A binder at this site on D,D-heptose 1,7-bisphosphate phosphatase from Desulfobacterales faces a mixed surface. Aromatic rings sit among basic, acidic and hydroxyl side chains, so covering the nonpolar parts risks stripping water from polar groups that then need new partners.

Target sequence: MPITTVFIDRDGVINQDSPHYIKTVDEFHFLPRSPEAFALLKAHGLSAMVITNQSVIGRGWVTRKTLSAIFDKMTAGIEAAGGSVDGIFFCPHTPDDGCACRKPKPGLIHDACNTHGIDPASSAMIGDSAKDILCGKAAGCAATVLVRTGTPDKALAALDAEGQRPDHVADTLFDAVRWVLDTLGS

Starting minibinder, 70 residues: QSEEIRKKLAGFAEEFEKAFEEYKKTGDKKVLFKVYDKYILSNEEIELVKKHLGMGEELKEYEDIMEEEK

In silico complex, binder last:
């Protein structure tokens, strides 16, 4: 089944992550070639959906207005490079809230699939943490890719403890997208 | 660095040290989040605290906790 859609984590994949979260527009900085990765997907006719945990909302550290402004900066930078963001899905909850949407639970991917008529078996999930890989597997994505722009040793160790592994490990989002297109595109 | 920023960071450092000692005794990480809720430091302000107020080790342990809580 051909891949039609790529689900992409934000922090540590698209933009530089921070252990103190991304809380303002000025704190959002693209990782190298992240906008170009979206341009490459668009050039090959694949949809790109952002799937992100944003507990800063539930904690009260960031307003929905500010989060929207951060997403606008992200989208604008991607569009300036010739890409597009075809959907943004986020979980506003803290780990203690017991919600259905926080990764590694597959709720955000299910929501994106329901909204856009996507078969998860025609999709790939790209993330920087074990939660992203487990989320993609739980959702039934055809492939999961770990990027090294987060903490890859920690992510791989956590996955190994679960008896799991990503289908591929790439250095960056751009390299992950190239792998998806080269391996799963036909 | 303005006088207002220096007072904010000194207040954070004092309250965070007290909360960190309580966390070490009790394991209750919520006391740390309460200090962060009160001050909500920018990433630049965090770097100033580490550089000028000597809180690198405490903040490193807190950063590990925050990573799990993302």
């Amino acid at each position: 089944m051909p891949i039609t859609t790529v689900f992409i984590d934000r922090d540590g994949v698209i933009n530089q992550d921070s252990p103190h979260y991304i809380k303002t527009v000025d704190e959002f900085h693209f990782l190298p070639r992240s906008p170009e990765a979206f341009a490459l997907l668009k050039a090959h006719g694949l949809s790109a959906m952002v799937i992100t945990n944003q507990s800063v909302i539930g904690r009260g550290w960031v307003t929905r207005k500010t989060l929207s402004a951060i997403f606008d900066k992200m989208t604008a930078g991607i569009e300036a490079a010739g890409g597009s963001v075809d959907g943004i899905f986020f979980c506003p909850h803290t780990p203690d809230d017991g919600c259905a949407c926080r990764k590694p639970k597959p709720g955000l991917i299910h929501d994106a699939c329901n909204t856009h008529g996507i078969d998860p078996a025609s999709s790939a999930m790209i993330g920087d943490s074990a939660k992203d890989i487990l989320c993609g597997k739980a959702a039934g994505c055809a492939a999961t890719v770990l990027v090294r722009t987060g903490t890859p040793d920690k992510a791989l160790a956590a996955l190994d403890a679960e008896g799991q592994r990503p289908d591929h490990v790439a250095d960056t989002l751009f390299d992950a997208v190239r792998w998806v297109l080269d391996t799963l595109g036909s | 660095q303005s006088e207002e920023i220096r007072k904010k960071l000194a207040g954070f450092a004092e309250e965070f040290e007290k909360a960190f000692e309580e966390y070490k005794k009790t394991g209750d990480k919520k006391v740390l989040f309460k200090v962060y809720d009160k001050y909500i430091l920018s990433n630049e302000e965090i770097e100033l605290v580490k550089k000028h107020l000597g809180m690198g080790e405490e903040l490193k342990e807190y950063e590990d906790i925050m990573e799990e809580e993302k």

All complexes here are computed, and all binding outcomes are predicted from them rather than measured. Each mutant is made from the working design, the best so far, and compared with it.

## Mutant 1: E69D/K70R

E69 in helix 4 and the terminal K70 have no assignable contacts, since the starting binder has no reliable placement. It seems that E69D/K70R is inconsequential for predicted binding. Both charges are preserved, the placement remains uncertain, and the start stays as the working design.

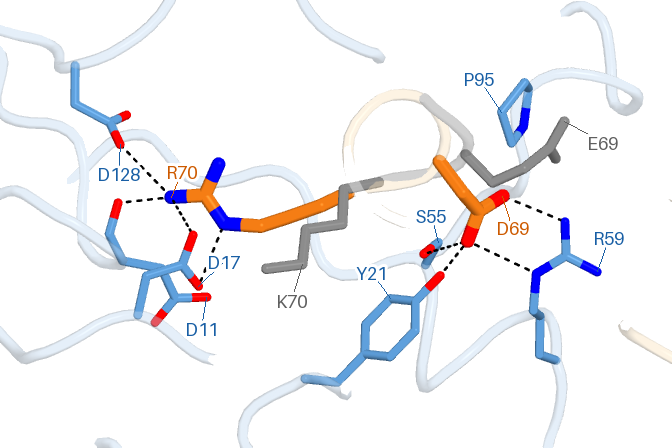
E69D/K70R, with old side chains gray, new ones orange and target residues, including D17, Y21 and R59, blue. These views use one predicted model apiece and draw its polar contacts as dashes; a bond that most other predictions lack is treated as absent in the text.

## Mutant 2: F33L/K70Y

F33L/K70Y shrinks a helix 2 residue and makes the terminal one aromatic; neither has known partners. Predicted outcome: loss of affinity. With no dependable pose to explain the loss, the pair is dropped.

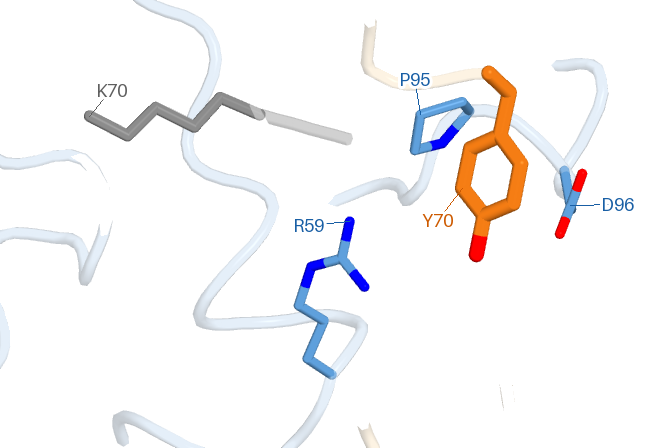
K70Y near target R59, P95 and D96, with the old binder laid onto the new pose.

## Mutant 3: I46F

I46, in helix 3, likewise has no defined contacts. With I46F, predicted binding stays put. The added ring does not settle the binder on the target, and isoleucine remains.

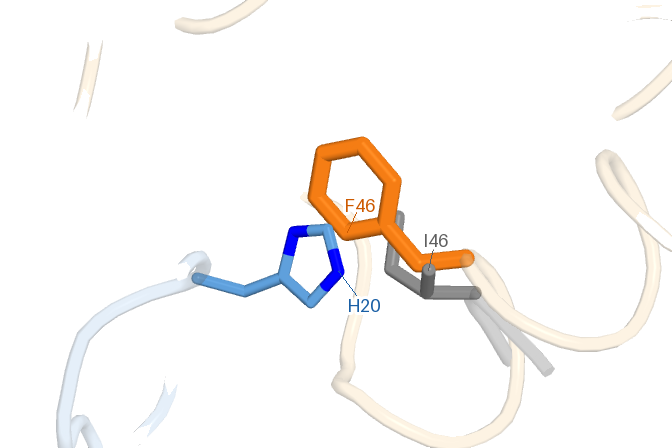
I46F beside target H20.

## Mutant 4: M66L/E69D

M66 and E69 lie in helix 4, still without established partners. Introduced into this binder, M66L/E69D is an improvement for predicted binding and becomes the working design.

A well-defined pose appears. L66 rests against target H20 and Y21. D69 hydrogen-bonds to target Y21 and S55, forms a salt bridge with R59 and touches P95, while its backbone bonds to S55 and R102. A short carboxylate anchor and a compact hydrophobe plausibly cooperate, though neither substitution is tested alone.

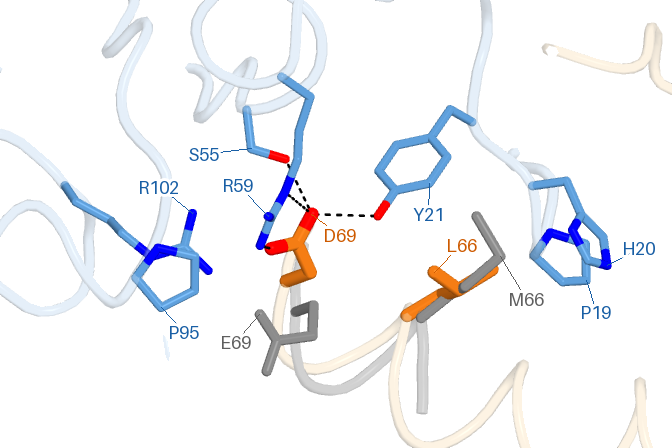
M66L/E69D among target H20, Y21, S55, R59 and R102.

## Mutant 5: Y36V/L66F

Y36 in helix 2 hydrogen-bonds to target H20 and lies against H20 and W61; binder L66 covers target H20 and Y21. With Y36V/L66F included, the binder is expected to underperform the working design by a wide margin. The defined pose disappears, and the pair is discarded. Valine may be too short, phenylalanine too bulky, or both.

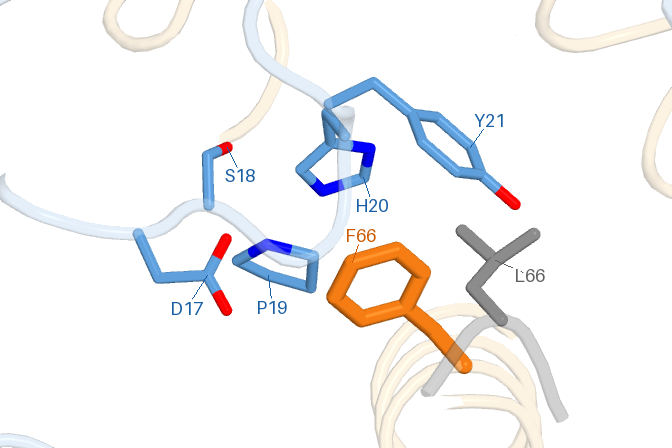
L66F near target P19, H20 and Y21.

## Mutant 6: L41V

L41, in the loop after helix 2, only grazes target K23. The binder bearing L41V underperforms the working design in the prediction, so leucine stays. The placement becomes uncertain, which so light a contact hardly explains; valine's branching near the backbone may disturb the loop.

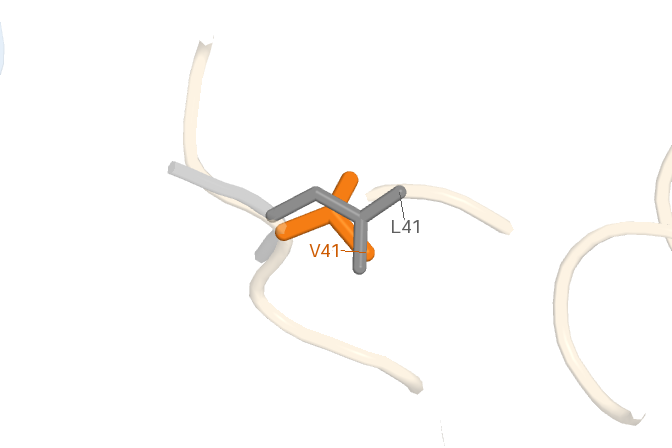
L41V laid onto the earlier design's pose, with no target residue close enough to draw.

## Mutant 7: K70R

K70 forms a salt bridge with target D17, hydrogen-bonds to the S18 backbone and leans on Y21, while its own backbone bonds to R102 and K131. K70R, placed in the working design, seems inconsequential for predicted binding and is not kept.

Arginine holds the salt bridge and reaches target P19 but loses the S18 bond. Binder E67 now touches target K154. These gains and the loss may cancel.

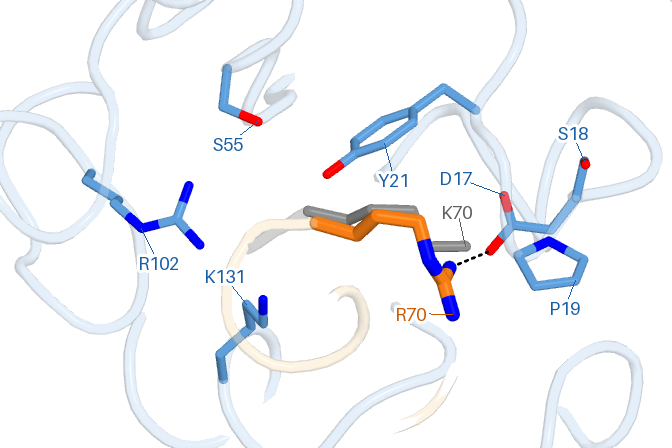
K70R among target D17, S18, P19 and Y21.

## Mutant 8: Y62L/K70R

Y62L/K70R replaces a helix 4 tyrosine with no lasting target contact, along with the lysine paired to target D17. Predicted outcome: gain of affinity. Both are carried forward.

L62 brushes target H20, and R70 now has both the S18 bond and the P19 contact. Binder E67 gains a salt bridge with target K154, the L41 backbone bonds to target K23, and L66 leaves target H20. Since K70R alone is neutral, Y62L probably matters, by itself or with arginine, perhaps by letting helix 4 settle differently.

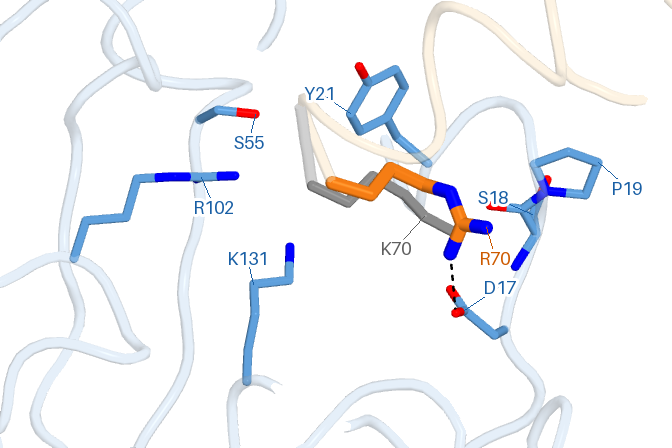
K70R with target D17, S18, P19, Y21, R102 and K131.

## Mutant 9: I40Q/L41W/D69M

Loop residue I40 touches target W61, the L41 backbone bonds to target K23, and D69 engages target Y21, S55 and R59. With I40Q/L41W/D69M, predicted binding goes sharply down, and the mutant is dropped. No reliable pose remains. Methionine cannot replace the carboxylate's bonds, but either loop substitution could also contribute.

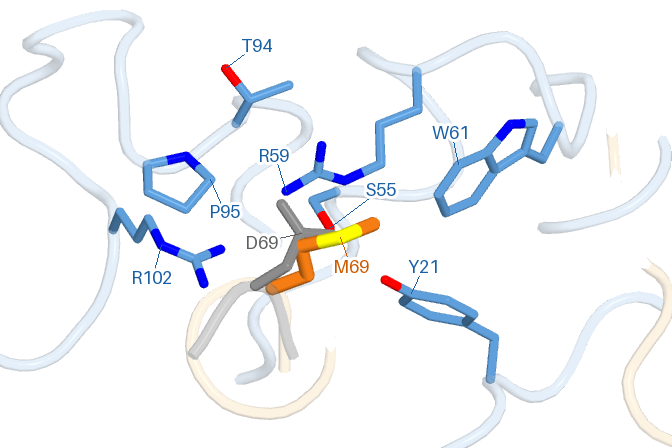
D69M near target Y21, S55, R59 and R102.

## Mutant 10: Y36M

Y36 contacts target W61 and H20, hydrogen-bonding to the latter. Introduced here, Y36M is an improvement for computed binding and joins the working design. M36 keeps only the W61 contact. The H20 bond appears dispensable, and a long, flexible nonpolar chain may fit the indole better than a rigid ring does.

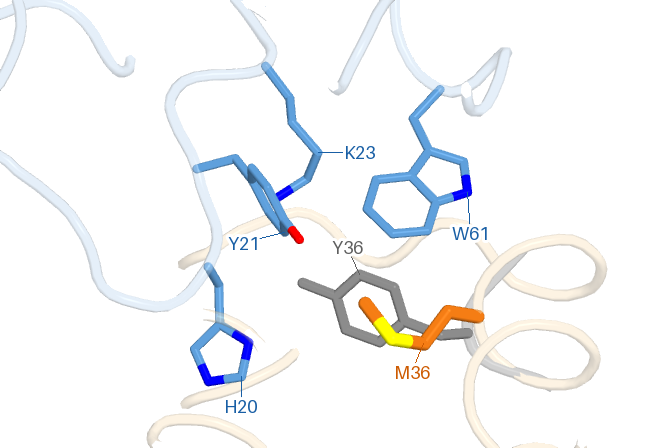
Y36M with target H20, Y21, K23 and W61.

## Mutant 11: N43K/L66Y

N43 in helix 3 hydrogen-bonds to target S18, K23 and the Y21 backbone, and through its own backbone to E27. L66 rests on target Y21. As long as N43K/L66Y is included, the binder is predicted to fall far below the working design, so neither is kept.

The binder can no longer be placed reliably. Lysine probably cannot reproduce the amide's network and may repel target K23. Tyrosine may crowd position 66, as phenylalanine might, although neither ring is tested alone.

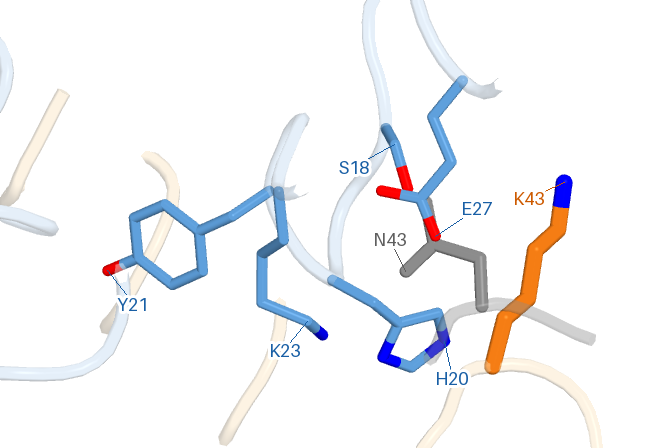
N43K among target S18, Y21, K23 and E27.

## Mutant 12: E67Q/D69E

In helix 4, E67 pairs with target K154, and D69 bonds to target Y21, S55 and R59. It seems that E67Q/D69E is strongly unfavorable to predicted binding, and the working design stands.

Q67 only skims target T151 and K154. E69 retains the R59 salt bridge but loses Y21 and S55. Binder L41 and E68 lose backbone bonds and R70 leaves target P19, though L66 regains target H20. An extra methylene probably misplaces the carboxylate at 69, and the charge lost at 67 may add to the cost.

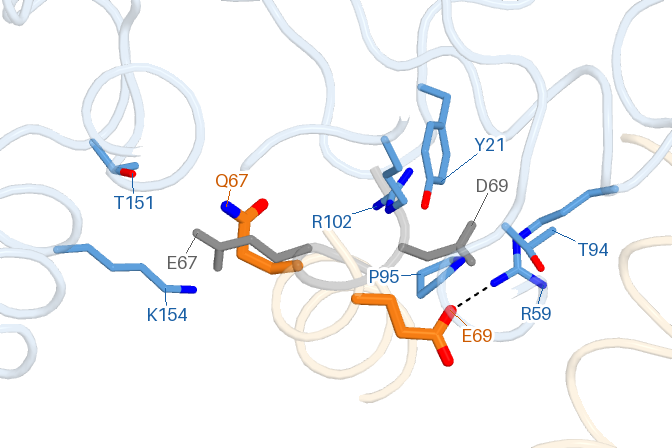
E67Q/D69E with target Y21, R59, R102, T151 and K154.

## Mutant 13: L41Y/I46F/E67G

L41Y/I46F/E67G replaces residues that contact target K23, H20 and K154, respectively. Predicted outcome: a large loss of affinity. The pose becomes uncertain, and none is retained. Glycine removes a salt bridge and may loosen helix 4, but either ring could also interfere; I46F was neutral only in a binder lacking a defined pose.

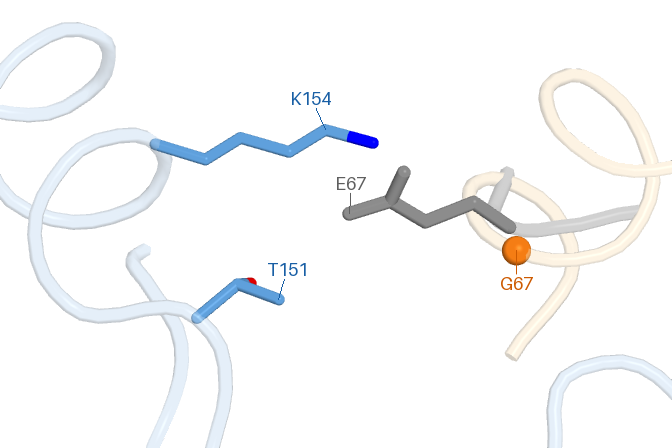
E67G near target T151 and K154.

## Mutant 14: E3P/L9I/M55L

E3 and L9 in helix 1, and M55 in a loop, make no persistent target contact. With E3P/L9I/M55L, predicted binding goes up, and all three are adopted. The new residues also lack steady partners, so contacts do not explain the gain. An effect on the binder's own fold is possible.

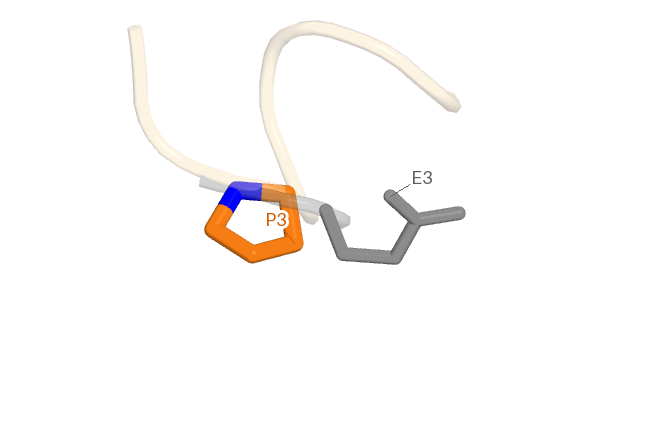
E3P, with no target residue close enough to draw.

## Mutant 15: D64E

D64 lies in helix 4 without a stable target partner. The binder bearing D64E is predicted to perform like the working design. E64 keeps the charge and finds no partner either, which probably explains the indifference. Aspartate stays.

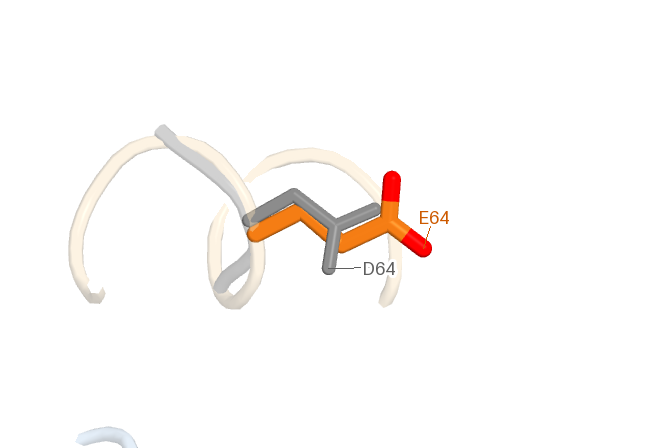
D64E, with no target residue within drawing range.

## What this target wants

The best design is mutant 14, carrying E3P/L9I/Y36M/M55L/Y62L/M66L/E69D/K70R. It has a well-defined modelled interface and is predicted to bind far better than the start.

Final sequence: QSPEIRKKIAGFAEEFEKAFEEYKKTGDKKVLFKVMDKYILSNEEIELVKKHLGLGEELKELEDILEEDR

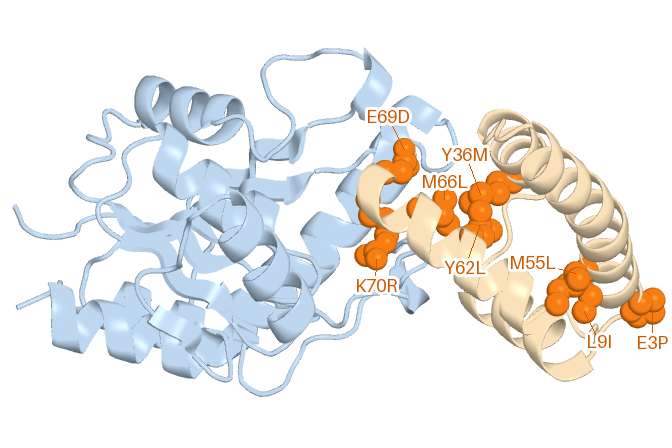
The final complex, with the target pale blue, the binder pale orange and side chains that differ from the start as orange spheres.

The predictions favor a closely fitted polar C-terminus: aspartate at binder position 69 for target Y21, S55 and R59, glutamate at 67 for target K154, and arginine or lysine at 70 for target D17. The backbone of this end bonds to target R102 and K131.

They also favor nonpolar cover for the target's rings. Binder F33, M36 and I40 surround target W61, with D37 adding a hydrogen bond, while I46 and E63 meet target H20 and L66 meets target Y21. Between these patches, the favored design keeps leucine at 41 and a small amide at 43 for target S18, K23 and E27.

Valine at 41 is disfavored on its own. Other warnings come only from combined substitutions: rings at 41 or 66, valine at 36, glutamine at 40, lysine at 43, an uncharged residue at 67 and a longer one at 69.